Interviewer: The target is a STAS/SEC14 domain-containing protein from Methylococcaceae, possibly a single domain of it: MSYQLIKSFDSESWIKLSGKLTVHDFQELQSLAKLSLERFGQFRLLVELDGFQGWSREPGWEDSFFIEEDGNQISRIAFIGDEHWKDDVYMFTGKPMRKTAIEFFSQEQFVQAKAWLSEKNAHSIFLE

The starting antibody Fv, numbered sequentially along each chain, is: VH: QVQLVQSGAEVKKPGASVKVSCKASGYTLKNVLFHWVRQAPGQGLEWMGRIYYRLGDTKYAPRLQDRVTMTRDTSTSTVYMELSSLRSEDTAVYYCARTGFLGLSPNEYWGQGTTVTVSS VL: DVVMTQSPLSLPVTLGQPASISCKSSQSLLDYSGYNYLNWFQQRPGQSPRRLIYEASYRASGVPDRFSGSGSGTDFTLKISRVEAEDVGVYYCMQDLGSTWTFGQGTRLEIK

The predicted pose of the binder on its target:
């Protein structure tokens, strides 16, 4: 497994990614998010990149879609990791084209990431 | 089965522009990159740039960035490469190639090539 | 900019004998993911290029096992254990770190 669920409370989950993320594990994470959206109507996600080695080289990434195609409503995703992953993460998530607020924080910015994830206003898109 | 079919050969005068198309037949995917590579007669391969099909964002080779524009039309599964201010040294075969997200898929597909001739 | 340097540029080989091509990169192609972003391409006369090797040492689908790649960081080698007539063409190394590509100059393999 390339992911570990650290904490889950109401509509918020914290996960840790380690090693190479696989297509299978990504599909499992999307299923988890879909279930949370069905139960709570919203979802906030903190993703810690800890010993993260990128993505596995395998077929199927071309077919992989983020849950937003199913109508929605992951409110925020905060990534925490080494900044050399930032551009790849933004490409992977499709940040420029999403309603979901997506931000990348360095390891030193953990407190800032948590505060940003907890922001209640629906206007975070306009404040960036 | 994916095939990349490129537009036909072009003959241009110096100073003109050329726009080459590359149509993906078969199953169309969003998380793919399209690369453009050219090869002058008797020369090696030169990378020109790439477009991320999902987002439409591009990266261009520094030597060409002032003259090249890449676009895509998701309704027709087609990508385009336009090269402006043509010179005789732009005479080449122009290839498109499709790869997966960040090159993570080992499979890739190449178009048949489009000959562009620039004559004064 | 990354510079990719191949040697030799011309490689005449007797049919059935081994061939070896070297590629050097001006900077390391080994990234934080542990991948070497080094590829080998074959271009047969009159054809589009075809990827043979990815990640320095893995054969692409349908590539015969007489082709092998090795190396890490800045120094890489393509080997053909027994050259066949269909192997005639130009071989390129290519880096793809950061979703951009740089090709080497090419090595023309010919049967002597």
């Amino acid at each position: 497994m390339s992911y570990q669920l650290i904490k889950s409370f109401d509509s918020e989950s914290w996960i840790k990614l380690s090693g190479k993320l696989t297509v299978h594990d990504f599909q499992e994470l999307q299923s988890l998010a879909k279930l949370s959206l069905e139960r709570f109507g919203q979802f906030r996600l903190l993703v810690e990149l800890d010993g993260f080695q990128g993505w596995s080289r395998e077929p199927g990434w071309e077919d992989s879609f983020f849950i937003e195609e199913d109508g929605n409503q992951i409110s925020r995703i905060a990534f925490i990791g080494d900044e050399h992953w930032k551009d790849d993460v933004y490409m992977f998530t499709g940040k420029p084209m999403r309603k979901t607020a997506i931000e990348f924080f360095s390891q030193e910015q953990f407190v800032q990431a948590k505060a940003w994830l907890s922001e209640k206003n629906a206007h975070s898109i306009f404040l960036e | 089965q994916v095939q990349l079919v490129q537009s036909g050969a072009e003959v241009k005068k110096p100073g003109a522009s050329v726009k080459v198309s590359c149509k993906a037949s078969g199953y169309t995917l969003k998380n793919v990159l399209f690369h453009w590579v050219r090869q002058a007669p008797g020369q090696g391969l030169e990378w020109m740039g790439r477009i991320y099909y999902r987002l439409g964002d591009t990266k261009y080779a520094p030597r060409l960035q002032d003259r090249v524009t890449m676009t895509r039309d998701t309704s027709t599964s087609t990508v385009y490469m336009e090269l402006s201010s043509l010179r005789s040294e732009d005479t080449a075969v122009y290839y498109c190639a499709r790869t997966g997200f960040l090159g993570l898929s080992p499979n890739e597909y190449w178009g048949q090539g489009t000959t562009v001739t620039v004559s004064s | 900019d990354v510079v990719m340097t191949q040697s030799p540029l011309s490689l005449p080989v007797t049919l059935g004998q081994p061939a070896s091509i070297s590629c050097k990169s001006s900077q390391s192609l080994l990234d934080y993911s542990g991948y070497n972003y080094l590829n080998w391409f074959q271009q047969r006369p009159g054809q589009s290029p075809r990827r043979l090797i990815y990640e320095a040492s893995y054969r692409a689908s349908g590539v015969p096992d007489r082709f092998s790649g090795s190396g890490s960081g800045t120094d890489f080698t393509l080997k053909i254990s027994r050259v066949e007539a269909e192997d005639v063409g130009v071989y390129y190394c290519m880096q793809d770190l950061g979703s951009t590509w740089t090709f080497g100059q090419g090595t023309r393999l010919e049967i002597k």

Designer: All structures and binding effects here are computed by a model rather than measured.

Interviewer: What does heavy-chain R54Q, in CDR-H2, do?

Designer: The modelled interface deteriorates, so the starting design remains the template, the running best on which each trial builds. The mutation removes a positive charge, but neither design is placed reliably on the target, so contacts cannot explain the result.

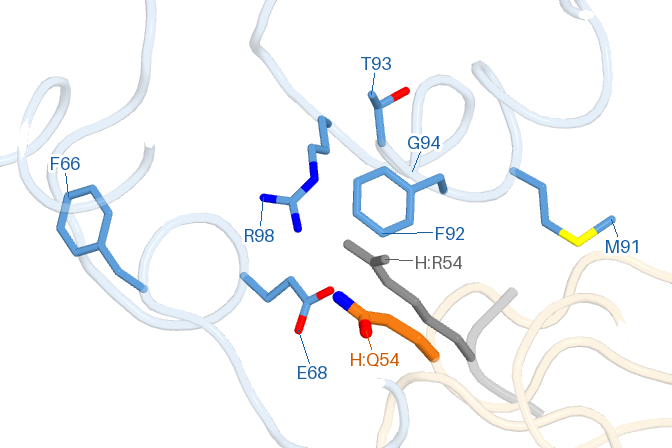
Heavy-chain R54Q with target residues including Phe66, Glu68 and Phe92, showing the old side chain in gray, the new in orange and the target's in blue. Here and below, any dashes link polar atoms that lie close in one sampled model; the text counts only contacts that most of the models share.

Interviewer: And light-chain Y37E, in CDR-L1?

Designer: The modelled interface improves greatly, and this variant becomes the template. With tyrosine there is no dependable binding arrangement, whereas glutamate forms a salt bridge with target Arg57. That charge pair plausibly helps fix the antibody's position.

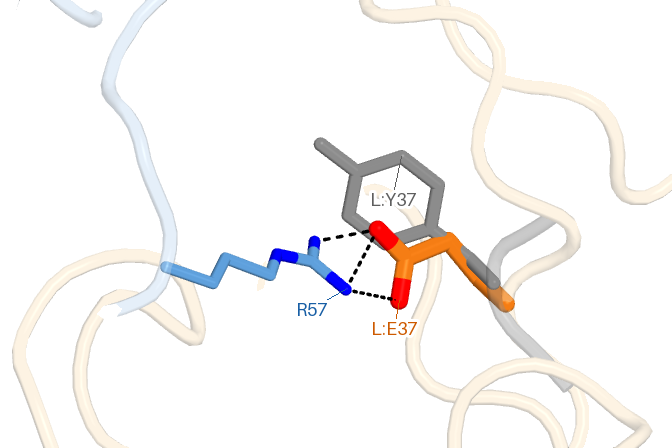
Light-chain Y37E with target Arg57.

Interviewer: What about light-chain S33W, in the same loop?

Designer: The modelled interface deteriorates sharply, and serine stays. Light-chain Ser33 hydrogen-bonds through its backbone to target Lys20 and also bonds to the backbone of target Gln53. With tryptophan, the antibody's placement becomes uncertain, perhaps because this polar spot cannot accommodate so large a ring.

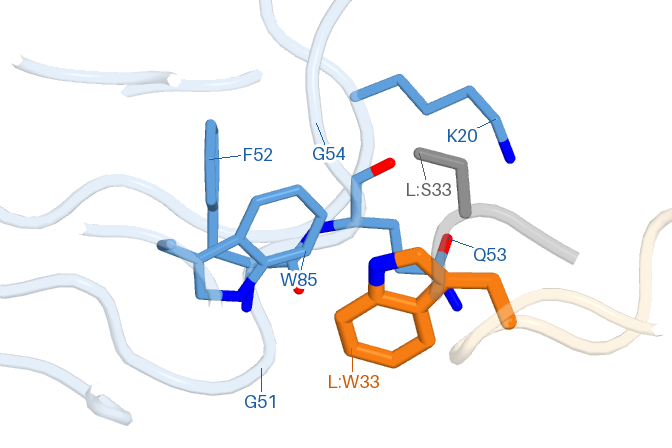
Light-chain S33W with target residues including Lys20, Gln53 and Trp85.

Interviewer: How does its neighbour respond to light-chain Y32M?

Designer: The modelled interface deteriorates, leaving the template as it is. Methionine rests against target His84 and Trp85, as tyrosine does, but a flexible chain may match those rings less well than a flat aromatic group. Heavy-chain Ser105 also loses contact with target Glu62.

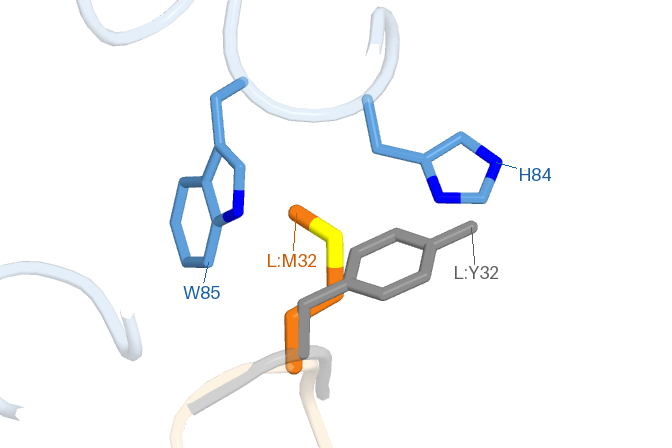
Light-chain Y32M with target His84 and Trp85.

Interviewer: And an acid there, light-chain Y32E?

Designer: That brings a large deterioration in the modelled interface, so tyrosine is retained. Glutamate touches target His84 and gains a hydrogen bond to it, but no longer meets target Trp85. The bond apparently cannot offset the lost ring contact and the added charge.

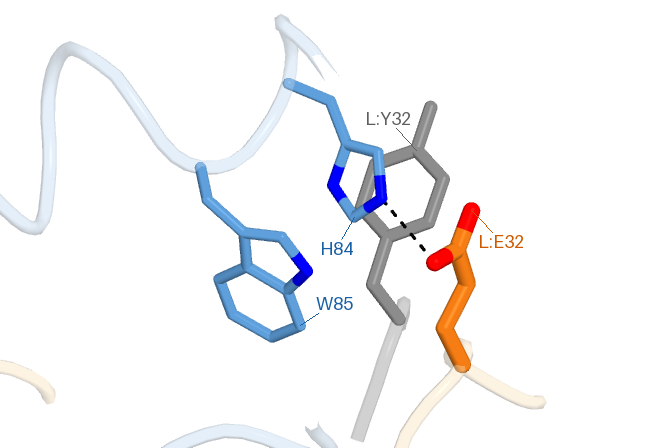
Light-chain Y32E beside target His84 and Trp85.

Interviewer: What happens with heavy-chain L55F, in CDR-H2?

Designer: The modelled interface improves, and the mutation joins the template. Leucine lies against target Gly94, Pro96 and Met97. Phenylalanine gives up Pro96 but adds target Phe66, Thr93 and Arg98, suggesting that the broader ring covers this patch better.

The surroundings shift too. Heavy-chain Asn31 gains a backbone hydrogen bond with target Glu62. Heavy-chain Tyr52 and Arg54 lose bonds to the target backbone, but that arginine also escapes the like charge of target Arg98, which may help.

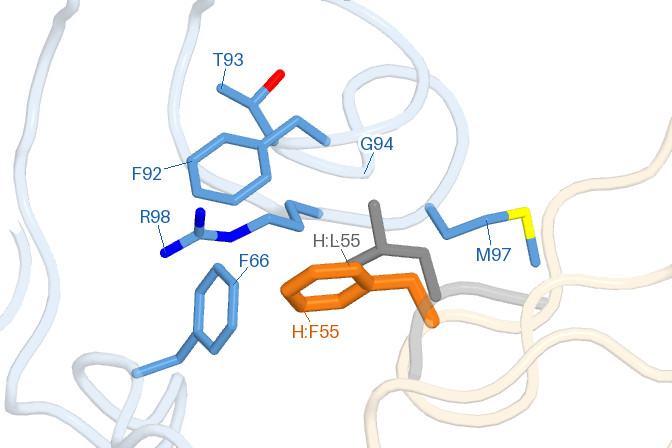
Heavy-chain L55F with target residues including Phe66, Thr93, Gly94, Met97 and Arg98.

Interviewer: Back in CDR-L1, how does light-chain Y32V fare?

Designer: The modelled interface deteriorates markedly, and the template stands. Valine still touches target His84 and Trp85, though its short, branched side chain probably covers them less fully than tyrosine. Heavy-chain contacts with target Asp63, Phe66 and Met91 also drop away.

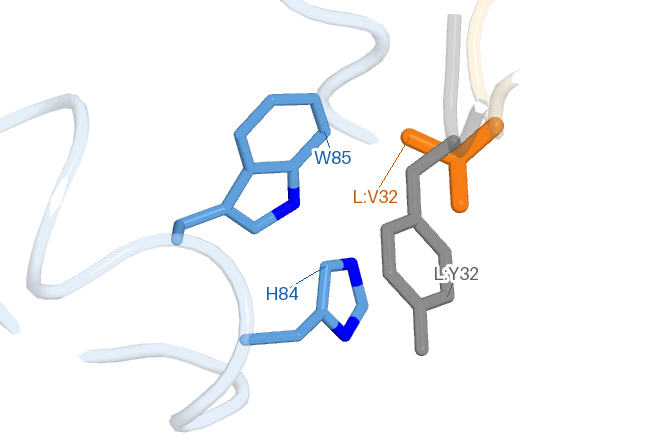
Light-chain Y32V with target His84 and Trp85.

Interviewer: And light-chain Y32Q?

Designer: Again the modelled interface deteriorates, so the mutation is dropped. Glutamine keeps both ring contacts and adds a hydrogen bond to the backbone of target His84, while some heavy-chain contacts rearrange. Methionine, glutamate, valine and glutamine all trail tyrosine, which suggests that its aromatic face matters more than an extra hydrogen bond.

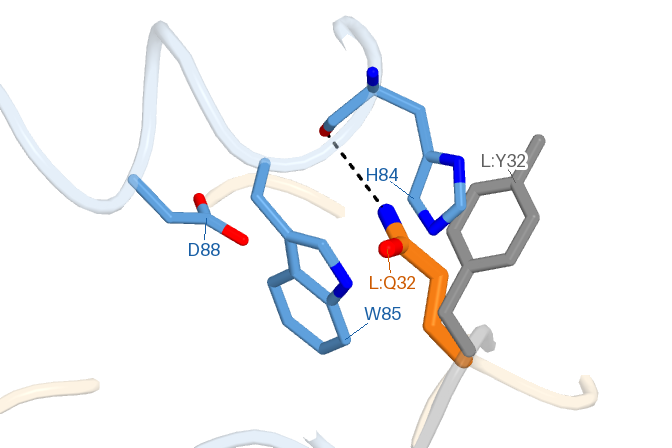
Light-chain Y32Q with target His84, Trp85 and Asp88.

Interviewer: What comes of light-chain Y35D, further along that loop?

Designer: The modelled interface deteriorates severely, and the template keeps its tyrosine. That ring lies against target Lys20 and Arg57, whereas aspartate makes only a salt bridge with Lys20. Among other shifts, heavy-chain Phe55 loses target Phe66. Contact with both long basic side chains seems worth more here than a charge pair with one.

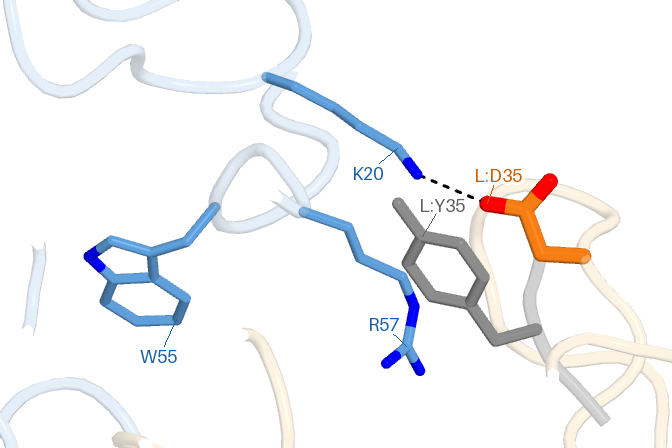
Light-chain Y35D with target Lys20, Trp55 and Arg57.

Interviewer: How about heavy-chain L29I, in CDR-H1?

Designer: The modelled interface holds about level, and leucine stays. Leucine touches target Glu62 and Asp63, isoleucine only Glu62. Elsewhere the heavy chain gains contacts with target Asp88 and Met91 and loses others with Trp55 and Pro96, so the changes may cancel.

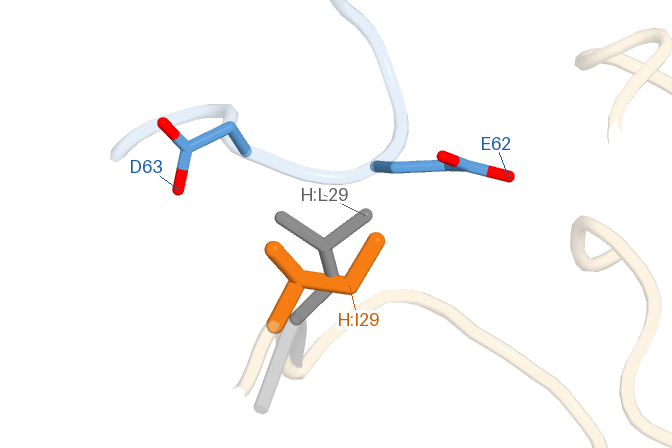
Heavy-chain L29I with target Glu62 and Asp63.

Interviewer: What does the trial of heavy-chain D57S, in CDR-H2, show?

Designer: An improvement in the modelled interface, so serine enters the template. Aspartate sits against target Pro96, while serine only grazes target Lys95 and Met97. These contacts do not explain the gain. One possibility is that a small neutral residue costs less to pull out of water than a carboxylate with no salt bridge to the target.

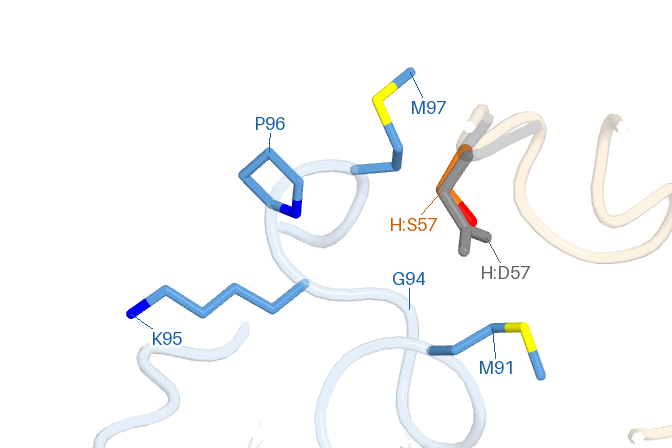
Heavy-chain D57S with target residues including Lys95, Pro96 and Met97.

Interviewer: And heavy-chain F101I, in CDR-H3?

Designer: With isoleucine the modelled interface improves, and the template takes it on. Both side chains meet target Met91 and Phe92, so the difference may lie around them. Heavy-chain Leu102 now reaches target Phe92, the backbone of heavy-chain Gly103 bonds to target Arg57, and heavy-chain Ser57 settles against target Met97. Although some other contacts with target Met91 disappear, the smaller residue may let the loop seat better.

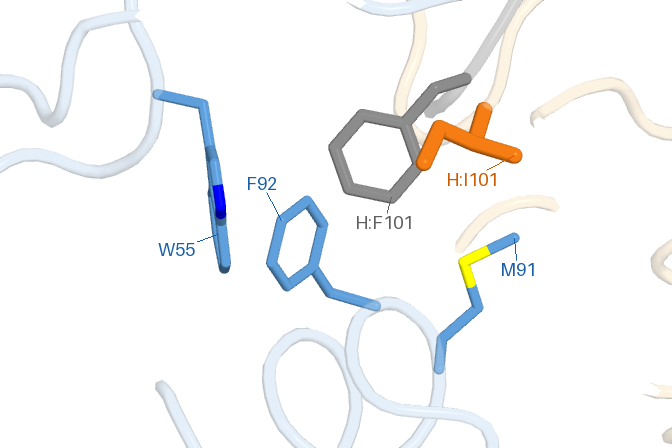
Heavy-chain F101I with target Trp55, Met91 and Phe92.

Interviewer: What is the effect of heavy-chain N31Y, in CDR-H1?

Designer: The modelled interface deteriorates greatly, so asparagine remains. Heavy-chain Asn31 hydrogen-bonds to the target backbone at Trp61, Glu62 and Ser64, and touches target Phe66. Tyrosine instead contacts target Phe65 and Glu68, bonding to the latter, while heavy-chain Arg54 loses its hold on target Ser64 and Phe66. The ring probably disrupts a network that suits a compact amide.

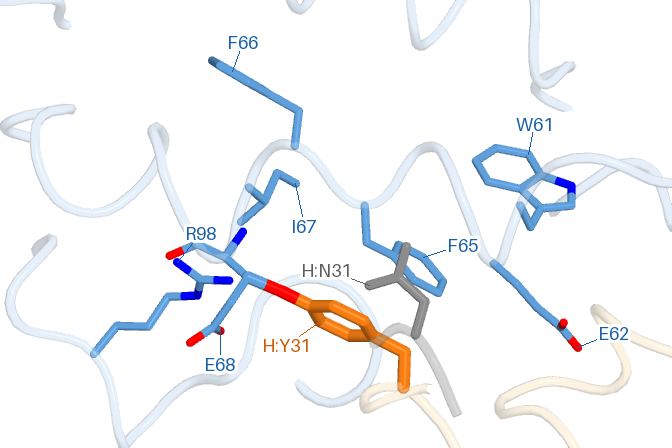
Heavy-chain N31Y with target residues including Trp61, Glu62, Phe65, Phe66 and Glu68.

Interviewer: And light-chain S33H, in CDR-L1?

Designer: The modelled interface deteriorates, and the template is unchanged. Histidine keeps the bond to the backbone of target Gln53 and leans on that residue and target Trp85. However, the backbone bond to target Lys20 goes, as does the contact between light-chain Tyr35 and target Arg57. Together with the tryptophan trial, this suggests that the position prefers a small residue.

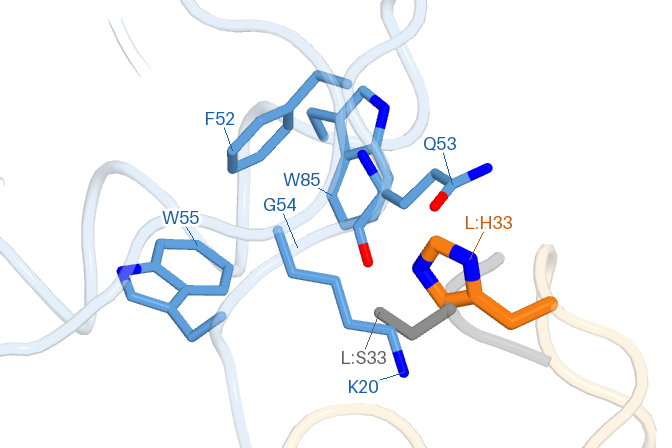
Light-chain S33H with target residues including Lys20, Gln53 and Trp85.

Interviewer: Which variant ranks highest overall?

Designer: The one carrying light-chain Y37E with heavy-chain L55F, D57S and F101I. Its modelled interface is confidently placed and greatly improved over the start. Its sequence is: VH: QVQLVQSGAEVKKPGASVKVSCKASGYTLKNVLFHWVRQAPGQGLEWMGRIYYRFGSTKYAPRLQDRVTMTRDTSTSTVYMELSSLRSEDTAVYYCARTGILGLSPNEYWGQGTTVTVSS VL: DVVMTQSPLSLPVTLGQPASISCKSSQSLLDYSGYNELNWFQQRPGQSPRRLIYEASYRASGVPDRFSGSGSGTDFTLKISRVEAEDVGVYYCMQDLGSTWTFGQGTRLEIK

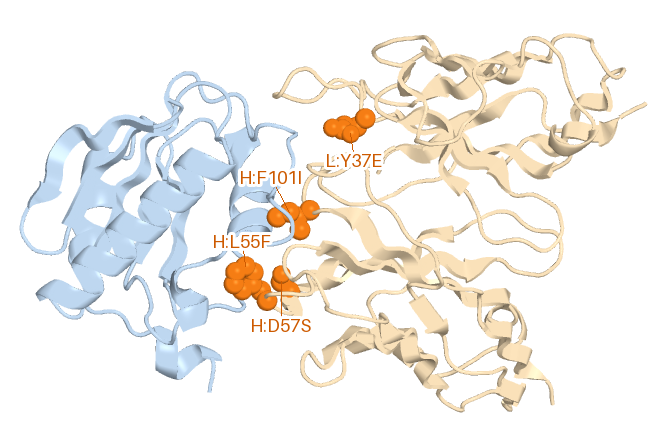
The whole final complex, with the target pale blue, the binder pale orange and the side chains that differ from the start as orange spheres.

Interviewer: So what does this target want from a binder?

Designer: The predictions favor an acid at light-chain position 37, which joins light-chain Glu55 in pairing with target Arg57. Nearby, they favor aromatic rings at light-chain Tyr32, against target His84 and Trp85, and light-chain Tyr35, against target Lys20 and Arg57, with a small light-chain Ser33 between them.

They also favor hydrophobic cover for target Met91 and Phe92, supplied by heavy-chain Tyr52, Ile101 and Leu102, while heavy-chain Leu104 meets target Trp55 and Trp61. Heavy-chain position 55 prefers a phenyl ring reaching target Phe66, and position 57 a small neutral side chain. Heavy-chain Asn31 offers a compact amide to the target backbone, and heavy-chain Lys30 and Arg54 pair with target Glu69.

The predictions argue against bulky rings at light-chain 33 or heavy-chain 31, and against trading light-chain Tyr32 or Tyr35 for a non-aromatic residue, even one that brings a new hydrogen bond or salt bridge.